The starting design is a nanobody that lies across a largely helical face of a lysozyme from Erwiniaceae, using all three CDR loops and part of its framework.

Target sequence: MGYGYLIRNASEFEEYKNGISVTQADSLFRKVLVMYENAVKKFVKVNLTQSQFDALTILCYNIGIGNDSRGFGGSTVVKIINGESTGNLDSAWKAWNKSQGSVSSGLMKRRETELKIYYKADYTRL

Starting nanobody: QVQLQESGGGLVQPGGSLRLSCIASGRTFSIFAMGWFRQVPGKERTFVSGIEMANGDAYYVNSVKGRFTISRDRAKNTVYLQMNSLKPEDTAVYYCAALIIASRTLYWGQGTQVTVSS

This is the structural model for those sequences.
């Protein structure tokens, strides 16, 4: 999983000299998505339903993979889910609400939607 | 259900510019990436440019790199394609596409015509 995932960037798209088909583009973008899915599997140490996994993948993508001390991997969200920290999961999740240092209403709405997927499998919430 | 609506196509002379827009509506909160494809009659639809909606990482086919710029507005689930230094070979129907995390299916717009001609 290592080397190939690290080169899924603008350079990889440029390597296709004869153009890029729909199927090829889909595959390249899904390889990027898999990186975030694998990060959820790496950092979350408890069993997840499909909807919980999807919600966490969306969060991970939105805040960045990070590592044990930063981003998704170092997040209070992950620690609470793993039983490594106490606290309110909703609050920890909603705390990821800043863009360029300012609270973003768009990010707040995204966090709320992700939580509905996580708790209720409610992909339809508006 | 995600619906995509393109706008901004038209007729322009070689060397000119156009700006395409694509607005996603419906259940859009988990869009992973949006982008543009183009199709010339009788040929397969091919990738032009794409952008990851969360981090803004942008991707281009070689033939448009340096001339086209993709950008996004996450709050509006909108993607833009600024097309500069247009050439006759850029003439095509341009389709917006979206990749949704919770779905294995690409979503498509209905397309907007771009014609580069004298």
């Amino acid at each position: 999983m290592g080397y190939g995932y690290l080169i899924r960037n603008a350079s990889e798209f440029e390597e296709y000299k004869n153009g890029i088909s729909v199927t090829q583009a889909d595959s390249l973008f899904r390889k990027v998505l898999v990186m975030y899915e694998n990060a959820v599997k790496k950092f979350v140490k408890v069993n997840l339903t499909q909807s919980q996994f999807d919600a966490l993948t969306i969060l991970c993508y939105n805040i960045g993979i990070g590592n044990d001390s930063r981003g998704f991997g170092g997040s209070t969200v992950v620690k609470i889910i793993n039983g490594e920290s106490t606290g309110n999961l909703d609050s920890a999740w909603k705390a990821w609400n800043k863009s360029q240092g300012s609270v973003s209403s768009g990010l707040m709405k995204r966090r709320e939607t992700e939580l509905k997927i996580y708790y209720k499998a409610d992909y339809t919430r508006l | 259900q995600v619906q995509l609506q393109e706008s901004g196509g038209g007729l322009v002379q070689p060397g000119g510019s156009l700006r395409l827009s694509c607005i996603a509506s419906g259940r859009t909160f988990s869009i992973f990436a949006m982008g543009w494809f183009r199709q010339v009659p009788g040929k397969e639809r091919t990738f032009v440019s794409g952008i990851e909606m969360a981090n803004g990482d942008a991707y281009y086919v070689n033939s448009v790199k340096g001339r086209f710029t993709i950008s996004r507005d996450r709050a509006k689930n909108t993607v833009y394609l600024q097309m500069n230094s247009l050439k006759p070979e850029d003439t095509a129907v341009y389709y917006c596409a979206a990749l949704i995390i919770a779905s294995r299916t690409l979503y498509w717009g209905q397309g907007t015509q771009v014609t580069v001609s004298s």

Numbering is sequential along each chain. All structures and binding effects described here are computed, not measured in a laboratory. The binder's CDR1 reaches from target L33 and Y61 to the C-terminal loop, CDR2 hydrogen-bonds to target Y61, and CDR3 crosses target R30 and I58. Binder framework residues F37, R45 and W108 gather around target V22. This design is the first baseline, the best design so far, against which a variant is compared.

The first variant is F32S+I51V+A54V. In CDR1, binder F32 rests against target F29, V32, L33, Y36 and Y61. In CDR2, I51 grazes target F29, and A54 meets target Y61 with a backbone hydrogen bond. With these edits present, the binder's hold is predicted to loosen greatly. No reliable placement emerges. A small, polar serine probably suits this hydrophobic patch poorly, though the other edits may contribute.

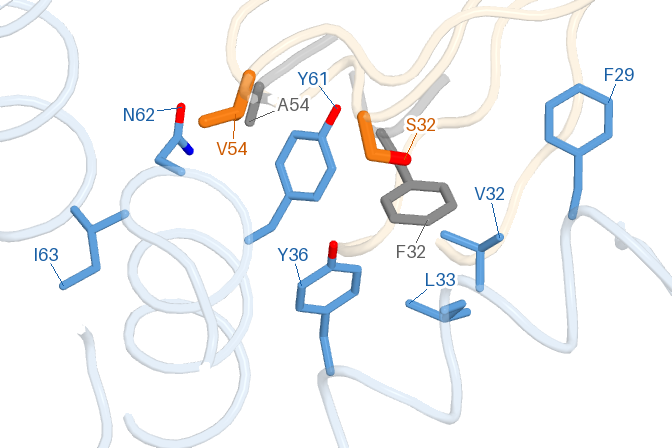
F32S and A54V near target F29, L33, Y36 and Y61, with old side chains gray, new ones orange and target residues blue. Only one of the repeated predictions is pictured each time, with dashes for its possible hydrogen bonds; the text counts only contacts that most of the models share.

F32L alone replaces the same ring, beside target L33 and Y36, with a branched aliphatic side chain. The predicted effect is strongly unfavorable. The binder's position becomes uncertain, suggesting that hydrophobicity alone cannot replace the ring in this baseline.

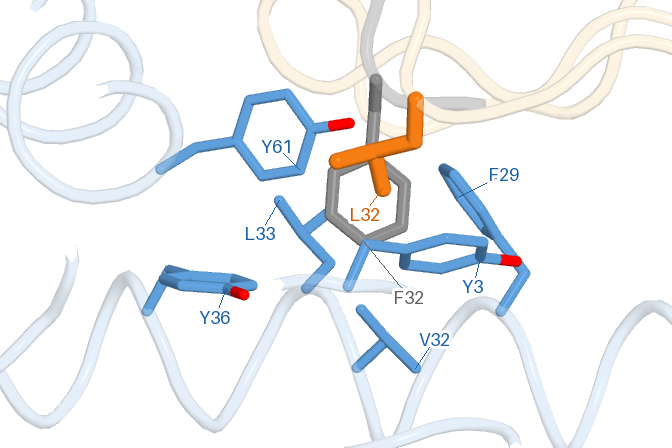
F32L among target F29, V32, L33, Y36 and Y61.

S30R+I101L changes two binder residues that touch target I58: S30 in CDR1 and I101 in CDR3, which also meets target L33. Prediction places it far below the baseline. There are no dependable contacts to inspect, but a long, charged arginine or leucine's different branching may fit this nonpolar surface badly.

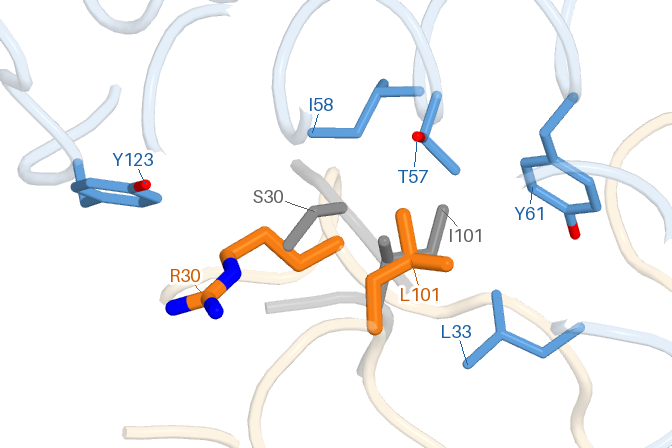
S30R and I101L near target L33, I58 and Y123.

F32A trims the ring lying between target F29 and Y61 to a methyl group. Modelled engagement wanes sharply. The binder finds no settled position, plausibly because alanine leaves much of the patch uncovered.

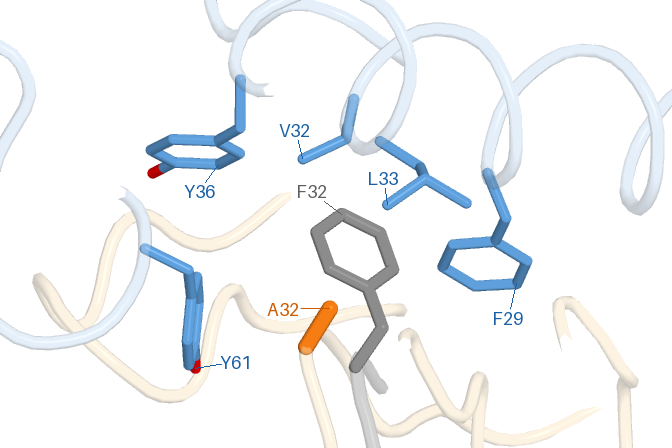
F32A facing target F29, V32, L33, Y36 and Y61.

G50D+I51V+A58T edits CDR2, where G50 and I51 brush target F29 and A58 brushes target A10. The hold is expected to loosen severely. The complex is too uncertain to show why, although aspartate may force bulk and charge against an aromatic surface.

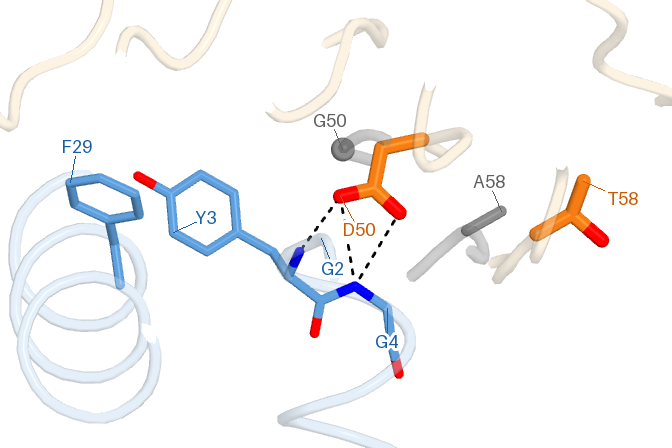
G50D and A58T with target G2, Y3, G4 and F29.

R27E+F29L+F32T edits CDR1. Binder R27 leans on target T124, binder F29 lies against target T113 and I117, and binder F32 covers the patch around target L33. The computed effect is highly unfavorable. No clear binding mode remains; losing two rings is a plausible cause, inseparable here from the charge reversal.

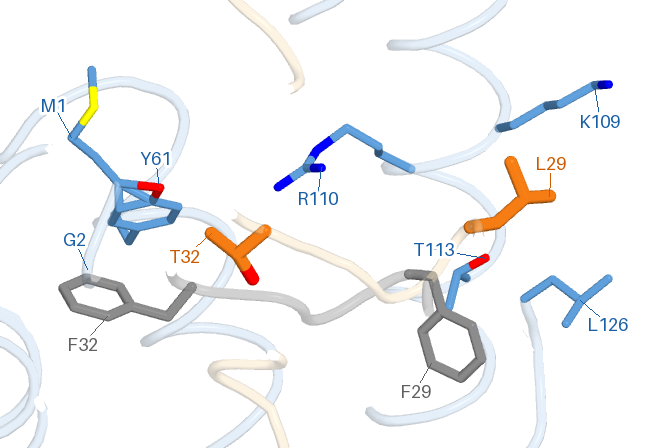
F29L and F32T with target Y61, R110 and T113.

S30V makes the binder's small contact with target I58 nonpolar. It is predicted to be about level with the baseline and is not kept. Valine still touches I58, while binder F29 gains target R125 and loses its backbone hydrogen bond to target R110. These shifts may offset each other.

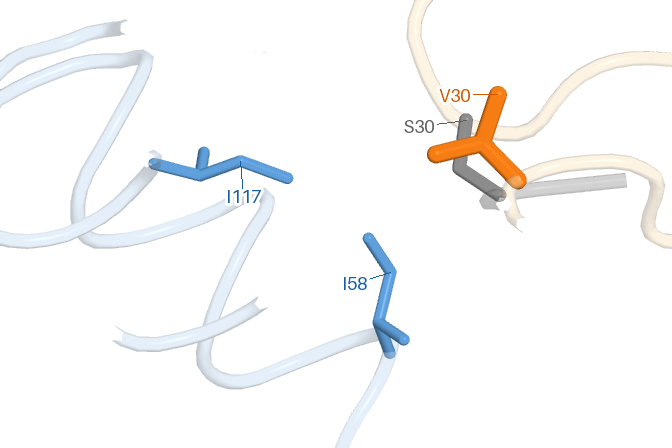
S30V beside target I58 and I117.

F32W+I101V enlarges the ring facing target Y36 and shortens the CDR3 side chain on target L33 and I58. Predicted engagement falls steeply. The docking is unresolved: tryptophan may crowd the patch, or valine may leave a gap.

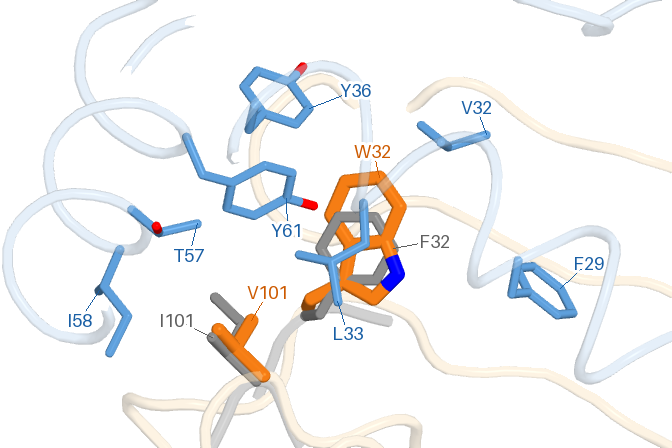
F32W and I101V around target L33, Y36, I58 and Y61.

S30M+L106F lengthens the side chain on target I58 and enlarges CDR3's L106, which only skims target V22, D26 and R30. With both present, the predicted hold tightens, and this variant becomes the baseline. Binder M30 keeps target I58 and reaches Y123, F106 settles on target V22, A25 and D26, and binder F29 gains target I58. Both larger side chains seem to fill spare space, though neither can take sole credit.

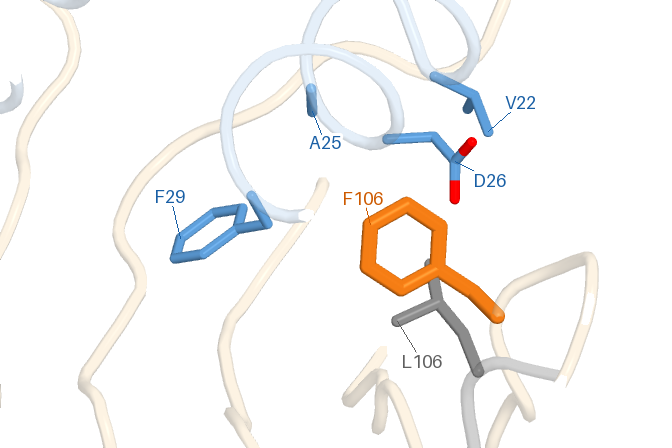
L106F beside target V22, A25, D26 and F29.

G50D+D57N+F106M alters the glycine near target F29, CDR2's contact with target L6, and the new ring on target A25. The modelled effect is very unfavorable. No trustworthy arrangement is found. Burying aspartate is again a suspect, as is removing the ring.

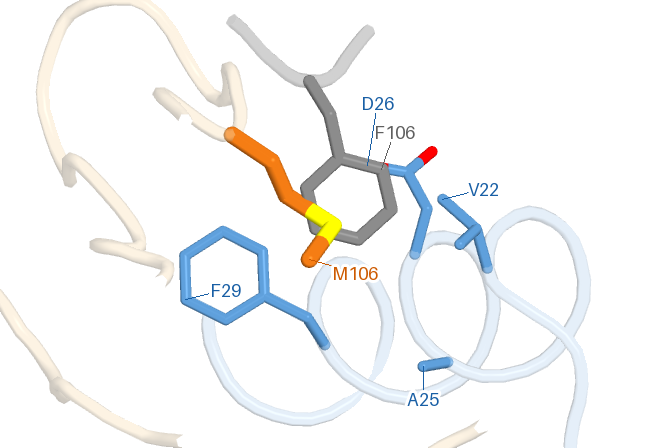
F106M beside target V22, A25, D26 and F29.

N55D+T105R puts charges at two light contacts, CDR2's N55 near target Y36 and Y61 and CDR3's T105 near target R30. Prediction ranks it far below the baseline. Both new residues remain marginal, and binder F32 loses target L33. Repulsion between binder R105 and target R30 is possible, but the contacts hardly explain so large a drop.

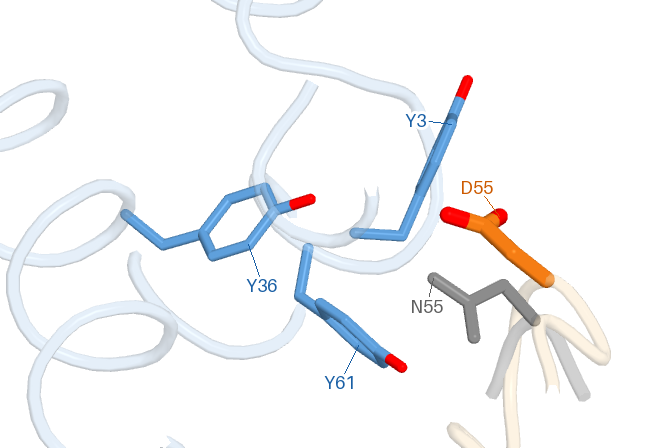
N55D near target Y3, Y36 and Y61.

F29Y+N55Y+R104S spans all three loops. Binder F29 lies against target I58, R110, T113, E114 and I117, while N55 grazes target Y36 and Y61, and R104 grazes target D26 and R30. Computed engagement is about unchanged, so the baseline stays. Binder Y29 rests only on target T113 and R125, but Y55 meets target Y3 and Y61 and hydrogen-bonds to the latter's backbone. Binder S104 makes a backbone hydrogen bond to target R30. These gains may balance the thinner CDR1 packing.

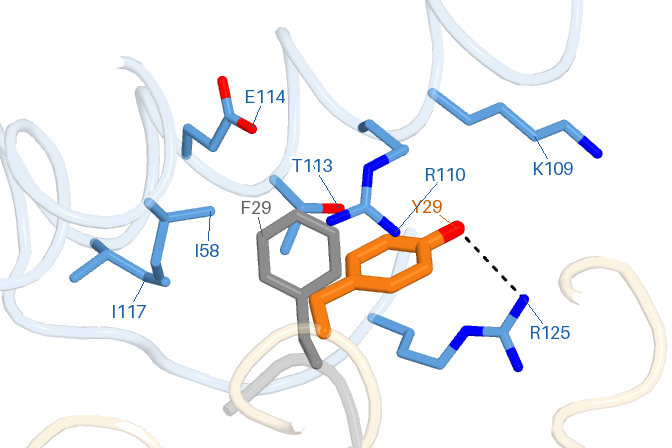
F29Y among target I58, R110, T113, I117 and R125.

D57K+L99F+A102I reverses the charge beside target L6 and enlarges two CDR3 residues, L99 on target F29 and R30 and A102 at the edge of target D54. The hold is predicted to tighten, and all three edits enter the baseline. Binder F99 covers target D26 and F29, I102 reaches target D54 and Y123, and K57 makes only glancing contact. CDR1 also picks up target L126. Fuller CDR3 packing is the likely benefit, although this variant does not separate the edits.

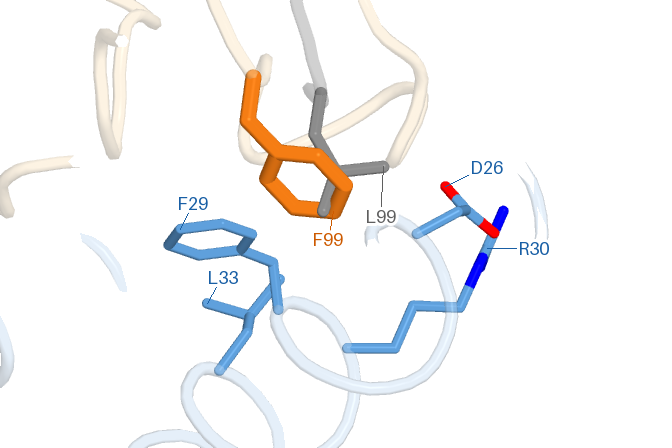
L99F near target D26, F29, R30 and L33.

R104K changes a CDR3 arginine that now lies along target R30 and L33 and forms a salt bridge with target E37. The predicted effect is roughly neutral, and arginine stays. Lysine preserves these contacts and the backbone hydrogen bond to R30, so either long, positive side chain appears to serve.

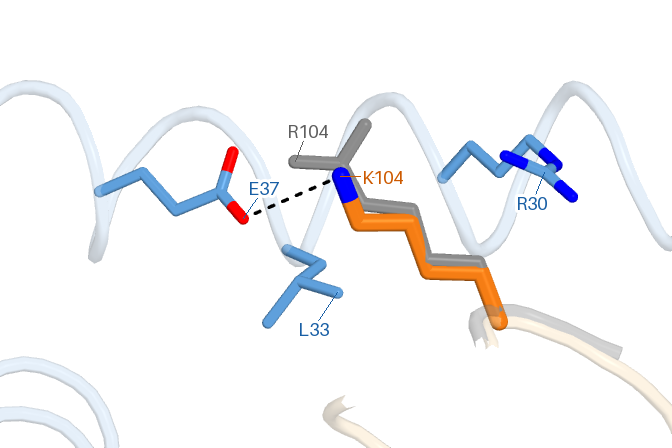
R104K beside target R30, L33 and E37.

F32L is now made on the current baseline, where the ring touches target V32, L33, Y36 and Y61. Prediction places it above the baseline, and it is kept. Leucine retains those partners and adds target F29. Nearby, binder G26 gains a backbone hydrogen bond to target R125, and binder F29 trades target E114 and L126 for I117 and R125. The same edit fared far worse in the starting design, so the intervening edits have probably changed how CDR1 seats.

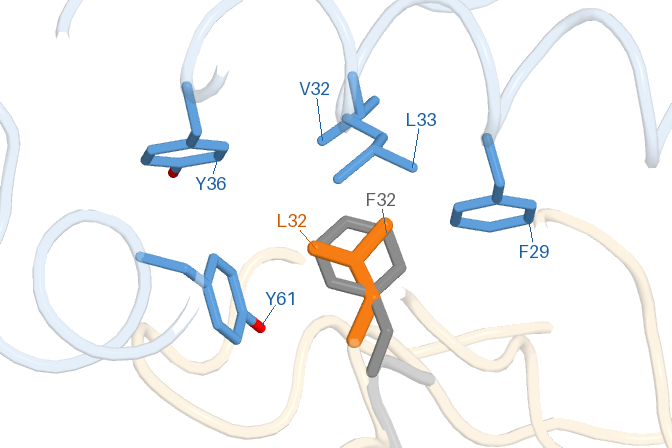
F32L against target F29, V32, L33, Y36 and Y61.

F99L restores the original leucine where the ring covers target D26, F29 and R30. Modelled engagement wanes greatly, so F99 stays. Leucine keeps only target F29, while binder M30 loses target Y123 and binder F29 loses its hydrogen bond to target R110. This single edit isolates the ring's value in the present baseline and suggests that it also helps position CDR1.

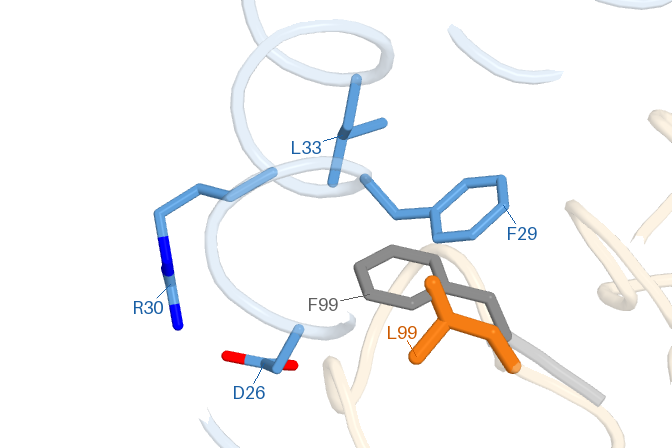
F99L near target D26, F29, R30 and L33.

The best design overall carries S30M+F32L+D57K+L99F+A102I+L106F. It is predicted to bind far better than the start, with a confidently modelled interface.

Final nanobody: QVQLQESGGGLVQPGGSLRLSCIASGRTFMILAMGWFRQVPGKERTFVSGIEMANGKAYYVNSVKGRFTISRDRAKNTVYLQMNSLKPEDTAVYYCAAFIIISRTFYWGQGTQVTVSS

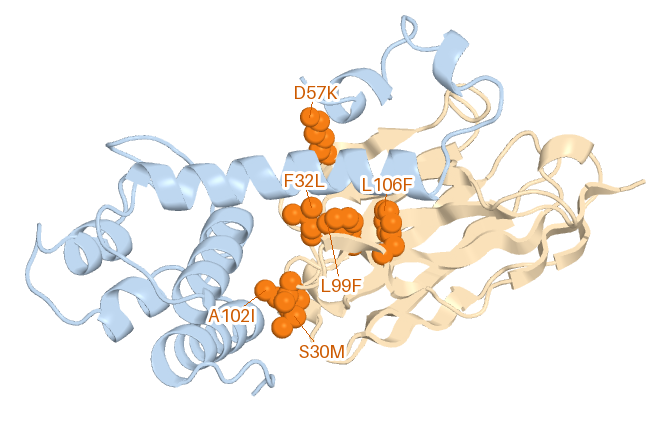
The final complex, with the target pale blue, the binder pale orange and side chains that differ from the start as orange spheres.

The predictions favor broad hydrophobic coverage of this target's helices. Binder position 99 prefers phenylalanine to leucine over target D26, F29 and R30. Phenylalanine at 106 over target A25, and methionine at 30 and isoleucine at 102 beside target Y123, also appear suitable, though each arrived with other edits. Position 32 wants a substantial nonpolar side chain against target L33, Y36 and Y61: phenylalanine in the starting context, leucine once the surrounding packing is fuller. Binder F29, I101 and the framework aromatics complete the surface, and either arginine or lysine at 104 can pair with target E37. The predictions disfavor variants with small or polar residues at 32 and, on the weaker evidence of combined edits, those with tryptophan at 32, replacements for I101, or new charges at 30, 50, 55 or 105.